Q: How can an antibody grip a surface where hydrophobic strand residues lie beside charged side chains and a proline-rich loop? The target is a C2 domain containing protein from Trichomonas vaginalis.

Target sequence: MSKLQVVVMEARGVPKVDVVGWSDPYVQVKVNDGKVVETKVRKNEKNPVWDKRFQFNATSKDTLHLRLMDKDAISKDDPIGEIVIPLGSFKVGEFQCAWFPVKLYPDVKPDKTPCQIRLLIELLP

Starting antibody Fv: VH: EVQLVESGGGLVQPGGSLRLSCAASGLTVRKYWMSWVRQAPGKGLEWVSVFDPSRGNTNADSVKGRFTISRDNSKNTLYLQMNSLRAEDTAVYYCAREGSYYYNDVWGQGTTVTVSS VL: DIQMTQSPSSLSASVGDRVTITCRASQSIIGLLNWYQQKPGKAPKLLIYAASKLQSGVPSRFSGSGSGTDFTLTISSLQPEDFAIYYCQETNIFTFKSTFGPGTKVDIK

Modelled complex:
């Protein structure tokens, strides 16, 4: 049984959702259809830093799913976009630290800077 | 009922231009990534373009610089502008909705483009 | 860009046969691999997504497997309505470009 470590480090280019100020971004993380875990909310941030480590039981057959959200104090939170990463390209003991492009939901107005999340992903024995 | 209906196909000479439309009903084009896929007579499927609001037009290399995908949210319609058409662009053109796992789960019936002298 | 191949290019089979179709990527892919069925004069229909997940409404005789470069679609007991052309598709999660395989035709023996 392998373990998956995911560090949700930071994002850049997070789109504005309000007329004034920046979004309040946080990231939801799950493996396949499993339990959703979340980072803390970073208020009013275009380039948030979370540095949040998550650990899952996972294998190379599984898929890592991330969902970038904007926290709304009054109404339901707005989804910004998603990243879907099949784990089949990872070897046990290898890690990847990279900027992953966010697939923005189509009704989100993009920022001039491409929206990306920096992740460290490692599949462990 | 969810439907995608392509139109605007026809006969065009090499070097010509054509704009395809994909009218949606039962779904809101603004809410989904949308793509164009083509199929030449007797041949397989070839991905053409996907509407990517964050990175602009993403096109297959075979059509890069010649085709532009766009949308009109008020008309709930996706477009494919095709310029500098070549004989090898002859195909049935499908529009399709893209899901979270980059699959195409809703397809139109297709519209035929013939590029011939 | 990634090139996709499918094997075999065509096959003949009888109702009740187990059918296996292979899709191979030119390099290990980080993108997702999907399978489609297409009948003459019709648009493709999604069968399998994310290599192994069955689309809603698709019969359980269809299954998918594989990772890295090699992927397989299996029909455990071929039915008369399964005679069609089958395509795999991958999408690069970094570029959002997509590639279909060339197709595998399944005919009546």
């Amino acid at each position: 049984m392998s373990k998956l470590q995911v560090v949700v480090m930071e994002a850049r280019g997070v789109p504005k959702v309000d007329v004034v100020g920046w979004s309040d971004p946080y990231v939801q993380v799950k493996v396949n259809d499993g339990k959703v875990v979340e980072t803390k909310v970073r208020k009013n941030e275009k380039n948030p830093v979370w540095d949040k480590r998550f650990q899952f039981n996972a294998t190379s057959k599984d898929t890592l799913h991330l969902r970038l959200m904007d926290k709304d104090a009054i109404s339901k939170d707005d989804p910004i976009g998603e990243i879907v990463i099949p784990l089949g390209s990872f070897k046990v003991g290898e890690f990847q630290c990279a900027w992953f492009p966010v697939k923005l939901y189509p009704d989100v107005k993009p920022d001039k800077t491409p929206c990306q999340i920096r992740l460290l992903i490692e599949l462990l024995p | 009922e969810v439907q995608l209906v392509e139109s605007g196909g026809g006969l065009v000479q090499p070097g010509g231009s054509l704009r395809l439309s994909c009218a949606a009903s039962g779904l809101t084009v603004r809410k989904y990534w949308m793509s164009w896929v083509r199929q030449a007579p007797g041949k397989g499927l070839e991905w053409v373009s996907v509407f990517d609001p964050s990175r602009g037009n993403t096109n297959a290399d075979s059509v890069k610089g010649r085709f532009t995908i766009s949308r009109d949210n008020s008309k709930n319609t996706l477009y494919l502008q095709m310029n500098s058409l070549r004989a090898e662009d002859t195909a049935v053109y499908y529009c399709a909705r893209e899901g979270s796992y980059y699959y195409n789960d809703v397809w139109g019936q297709g519209t035929t483009v013939t590029v011939s002298s | 860009d990634i090139q996709m191949t499918q094997s075999p290019s065509s096959l003949s089979a009888s109702v009740g046969d187990r059918v296996t179709i292979t899709c191979r990527a030119s390099q290990s892919i980080i993108g997702l691999l999907n399978w489609y069925q297409q009948k003459p004069g019709k648009a493709p229909k999604l069968l399998i997504y994310a290599a192994s997940k069955l689309q809603s409404g698709v019969p359980s005789r269809f299954s998918g497997s594989g990772s890295g470069t090699d992927f397989t679609l299996t029909i455990s007991s071929l039915q008369p309505e399964d005679f069609a052309i089958y395509y795999c598709q991958e999408t690069n999660i970094f570029t959002f470009k997509s590639t279909f395989g060339p197709g595998t035709k399944v005919d009546i023996k």

A: It has to cover nonpolar patches while finding partners for the polar groups it buries. Every structure and binding effect here comes from computation, not experiment. H: and L: mark the binder's heavy and light chains, target residues have no prefix, and numbering is sequential along each chain. The parent is the best design so far.

Q: What does the first round, L:I30K in CDR-L1, do?

A: Computed binding is essentially unchanged, and the parent stays. The isoleucine only grazes P86 and S89, and lysine finds no lasting partner, so little seems lost or gained.

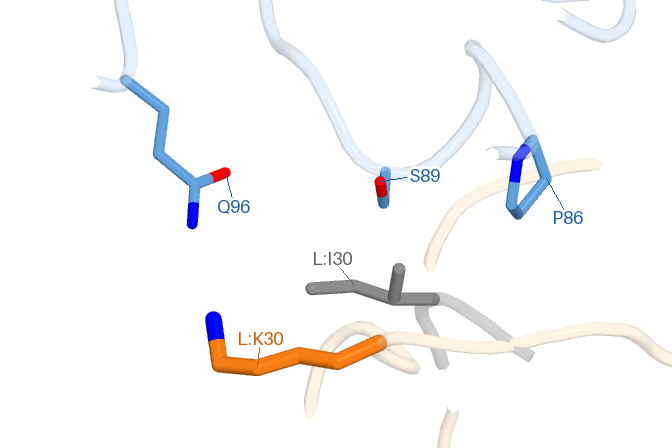
L:I30K near P86, S89 and Q96, with the old side chain gray, the new one orange and target residues blue. Throughout, dashed lines are the polar contacts of just the one model drawn; the description keeps to bonds found in a majority of the models.

Q: And H:S100A, in CDR-H3?

A: It is predicted to bind far more weakly. The serine hydrogen-bonds to E82, whereas alanine has no hydroxyl, and the variant cannot be placed reliably on the target. That carboxylate probably needs its polar partner.

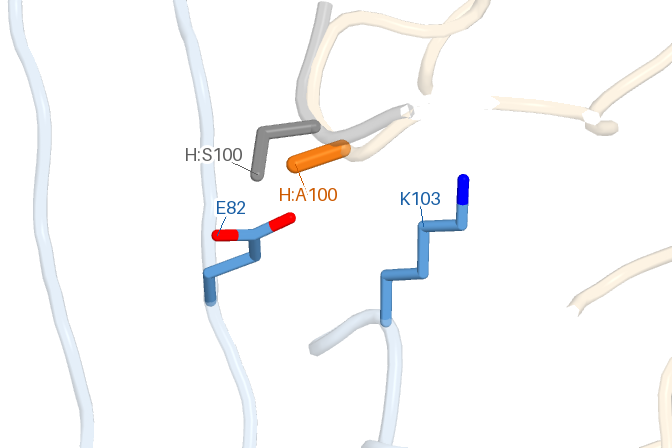
H:S100A with target E82 and K103.

Q: What about its neighbor, H:G99R?

A: Computed binding goes up sharply, making this the new parent. The glycine's backbone hydrogen bond to K103 disappears, and arginine makes no stable contact of its own. Elsewhere, H:W33 gains packing against E82 and Y105, and the L:I29 backbone hydrogen-bonds to S89. The benefit looks indirect: replacing a flexible glycine may reshape the loop and reseat the antibody.

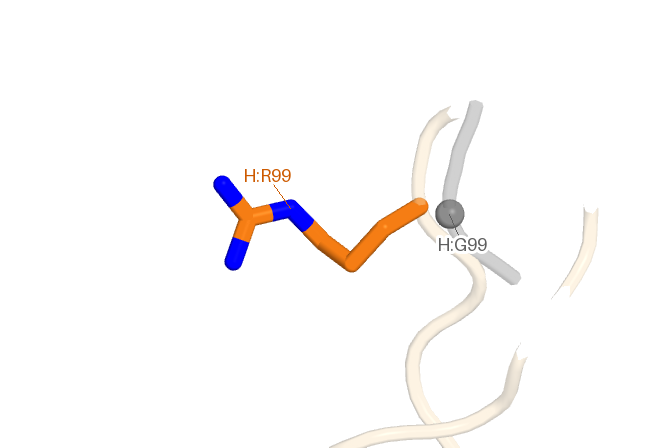
H:G99R, with no target residue close enough to be drawn.

Q: How does H:Y101V fare in the same loop?

A: It underperforms badly in silico. The tyrosine lies against T63, H65 and V84 on the target's strands and hydrogen-bonds to H65. With valine, no convincing binding mode emerges, presumably because it lacks both the reach and the hydroxyl.

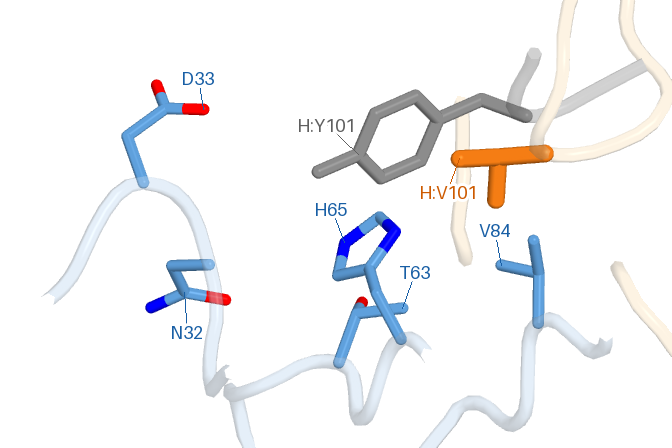
H:Y101V with target T63, H65 and V84.

Q: What happens with H:Y32R, in CDR-H1?

A: The substitution is computed to be unfavorable. Either residue merely brushes P106, so local contacts do not explain it. The losses appear in the light chain, where L:I29 gives up its bond to S89 and L:L32 its packing against V84, suggesting a shifted fit.

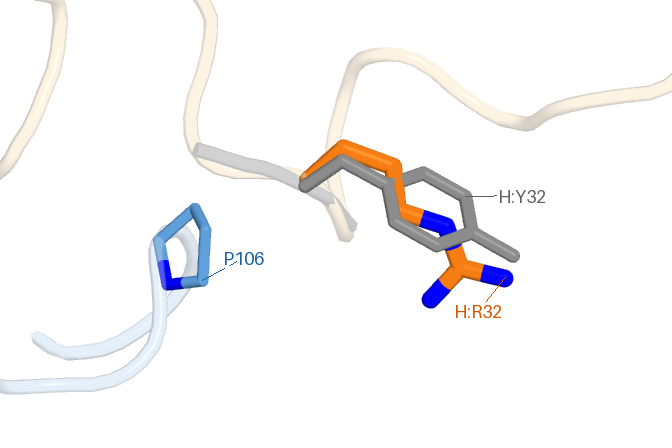
H:Y32R beside target P106.

Q: And H:W33N, one position along?

A: It is predicted to be severely damaging. The tryptophan spans E82 and the loop from K103 to P106, and hydrogen-bonds to the L104 backbone. Asparagine can donate a hydrogen bond but offers far less surface, which may be why the modelled complex becomes uncertain.

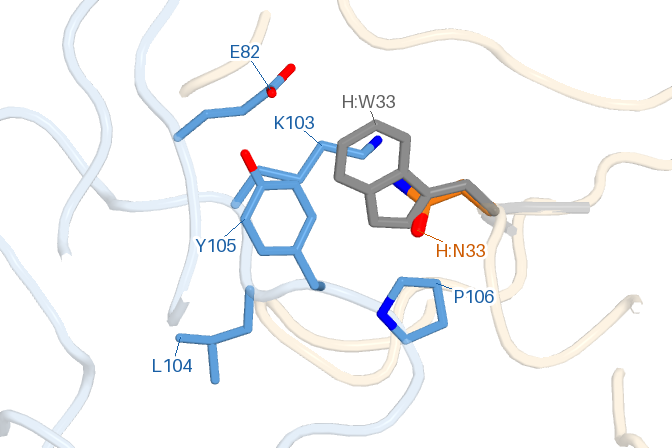
H:W33N laid onto the parent's pose, with target E82 and K103 to P106.

Q: In CDR-H2, what does H:S54Q do?

A: Computed binding drops steeply. Serine hydrogen-bonds to the backbone of V102 and L104. The longer glutamine instead bonds to the D111 backbone and rests against L104 and P114. Although the H:R99 backbone picks up a bond to K103, H:W33 loses its packing with E82 and Y105. A short donor seems to fit this loop better.

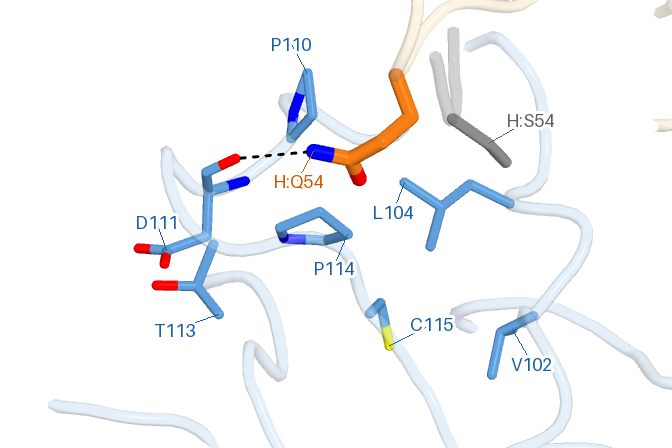
H:S54Q with target V102, L104, D111 and P114.

Q: Back in CDR-H3, how about H:Y101S?

A: Predicted binding is much weaker, with no dependable pose. Serine keeps a hydroxyl but lacks the ring that covers T63, H65 and V84. Together with the valine result, this suggests that a small side chain is inadequate here, whether polar or nonpolar.

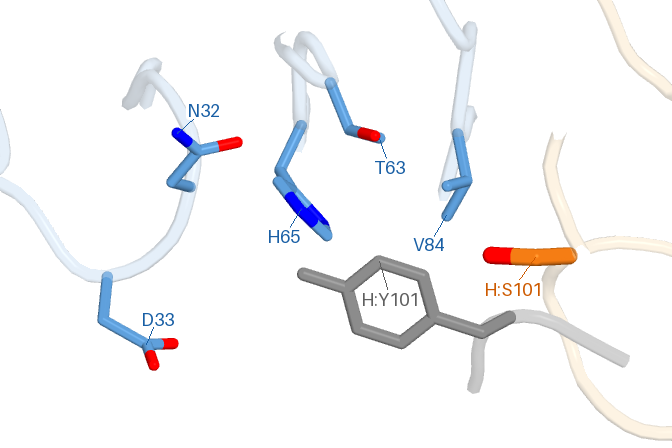
H:Y101S with target T63, H65 and V84.

Q: What comes of H:W33I?

A: This round is computed to be strongly unfavorable, and the antibody's placement is unclear. Isoleucine is hydrophobic, but has neither a flat ring to lay along the loop nor an NH for L104. Since asparagine also fares poorly, the indole's size and shape probably matter.

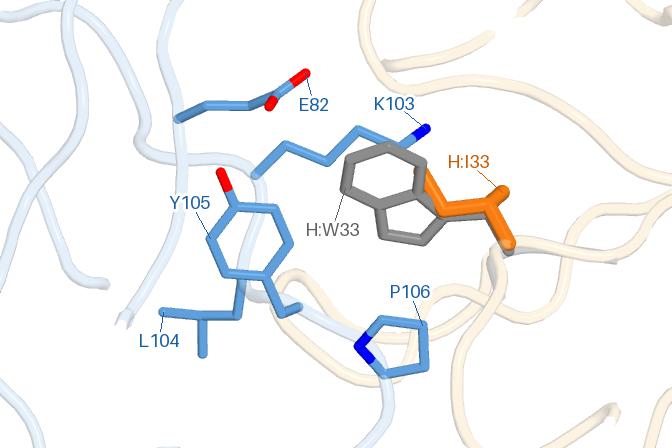
H:W33I laid onto the parent's pose, with target E82 and K103 to P106.

Q: And H:P53V, in CDR-H2?

A: It outperforms the parent in silico and is carried forward alongside H:G99R. Proline contacts P106, while valine touches both P106 and L104. Its branched side chain appears to cover more of the loop's nonpolar surface.

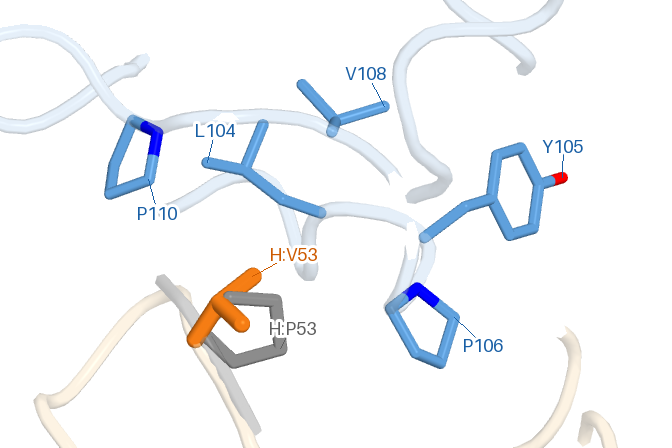
H:P53V with target L104, P106 and V108.

Q: What if that position changes again, with H:V53N?

A: It is predicted to be tolerated, with no clear gain, so valine stays. Asparagine keeps the P106 packing and trades the L104 contact for hydrogen bonds to the backbone of P106 and V108. Polar and nonpolar solutions seem about equally good here.

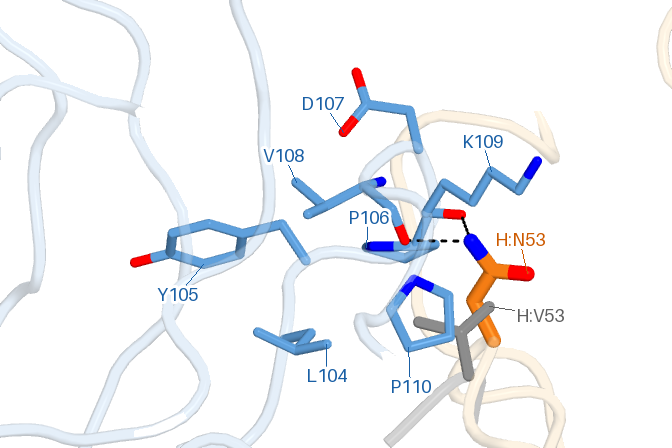
H:V53N with target L104, P106 and V108.

Q: What does the charge reversal H:K31D do in CDR-H1?

A: Computed binding goes down a long way. Lysine only skims P106, but aspartate brings a negative charge close to D107, making repulsion a likely cause. Packing of H:V53 against L104 and of L:I30 against S89 is also lost.

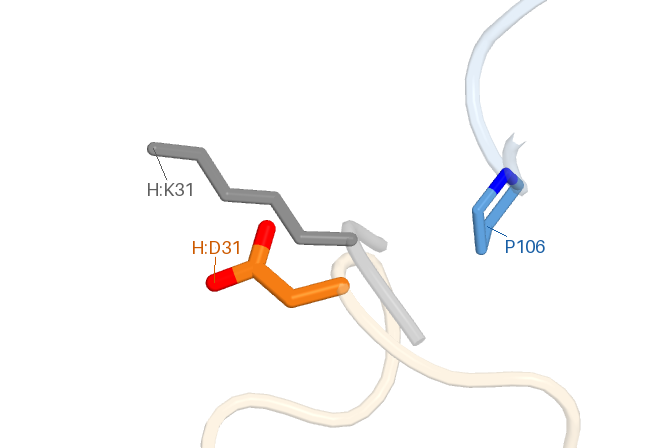
H:K31D beside target P106.

Q: And L:K53N, in CDR-L2?

A: The variant underperforms in silico. Lysine hydrogen-bonds to N32 of the target, while asparagine holds no persistent contact, probably because it is too short to bridge the gap.

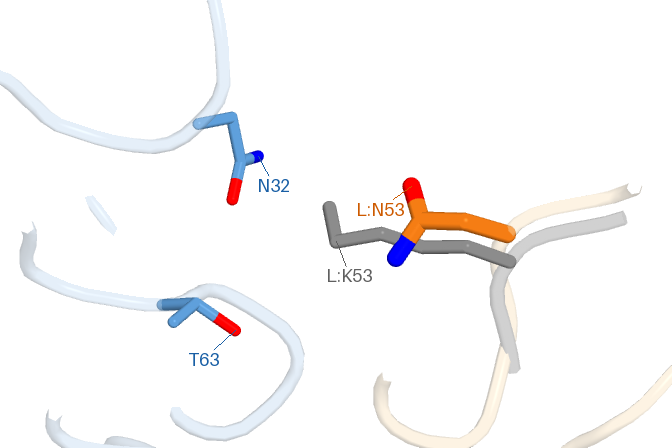
L:K53N with target N32 and T63.

Q: How does H:S100A behave in the current parent?

A: Again it is predicted to be highly damaging. The hydroxyl that bonds to E82 is gone and the pose is unreliable, so the two retained substitutions do not compensate.

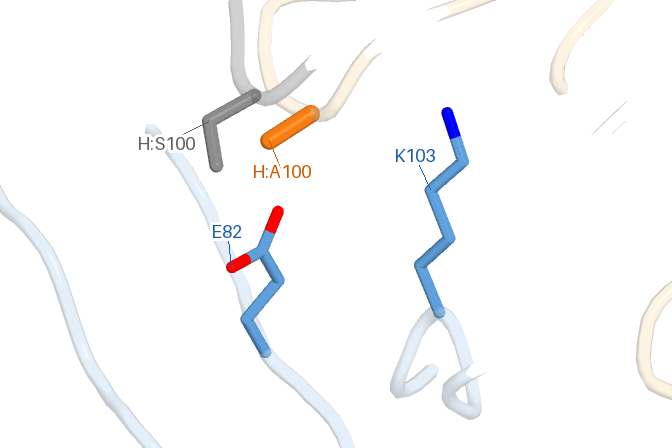
H:S100A with target E82 and K103.

Q: What about H:S100V?

A: Valine, too, is predicted to bind far more weakly, with no well-defined complex. It adds bulk but cannot replace the hydrogen bond to E82. The missing hydroxyl is the simplest explanation that covers both alanine and valine.

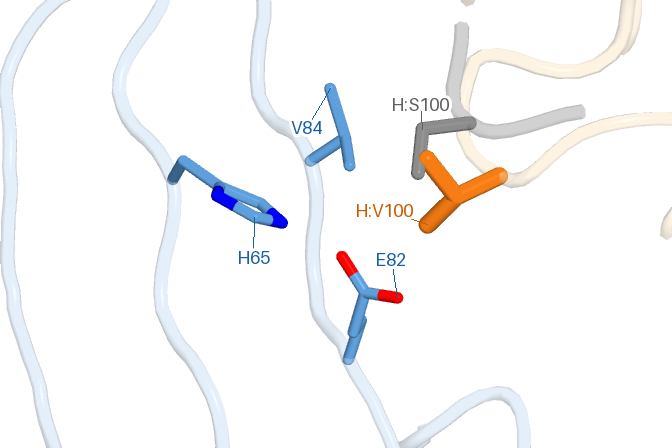
H:S100V with target H65, E82 and V84.

Q: Which design is best overall?

A: The one carrying H:G99R and H:P53V, which is predicted to bind far more tightly than the start and has a confidently modelled interface.

Its sequence: VH: EVQLVESGGGLVQPGGSLRLSCAASGLTVRKYWMSWVRQAPGKGLEWVSVFDVSRGNTNADSVKGRFTISRDNSKNTLYLQMNSLRAEDTAVYYCARERSYYYNDVWGQGTTVTVSS VL: DIQMTQSPSSLSASVGDRVTITCRASQSIIGLLNWYQQKPGKAPKLLIYAASKLQSGVPSRFSGSGSGTDFTLTISSLQPEDFAIYYCQETNIFTFKSTFGPGTKVDIK

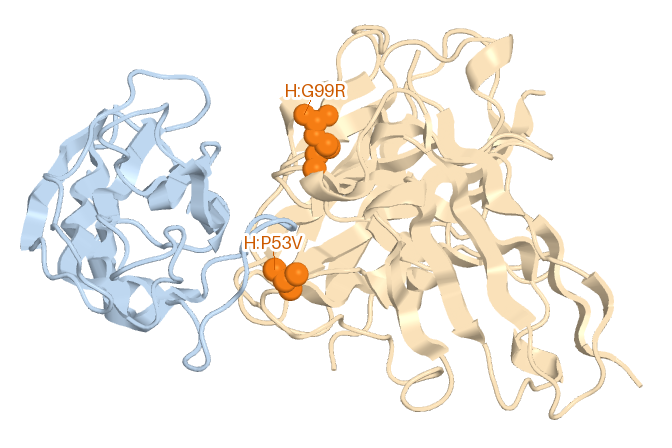
The final complex, with the target pale blue, the binder pale orange and the side chains from H:G99R and H:P53V as orange spheres.

Q: So what does this target want from a binder?

A: The predictions favor two large aromatics, H:W33 along the K103 to P106 loop and H:Y101 across T63, H65 and V84. They also favor small hydroxyl residues, H:S100 for E82 and H:S54 for the loop backbone, and the long L:K53 for N32. Arginine is preferred to glycine at H:99, apparently indirectly, and H:53 takes valine or asparagine.

In the model, H:R30 and H:E98 form salt bridges with D107 and K103, while L:L32, L:I93, L:F94 and L:F96 cover the nonpolar stretches V84 to P86 and F100 to P101, though no round tests these positions. The predictions argue against shrinking either large aromatic, removing the hydroxyl at H:100, lengthening H:54 to glutamine, putting arginine at H:32, or placing a negative charge near D107.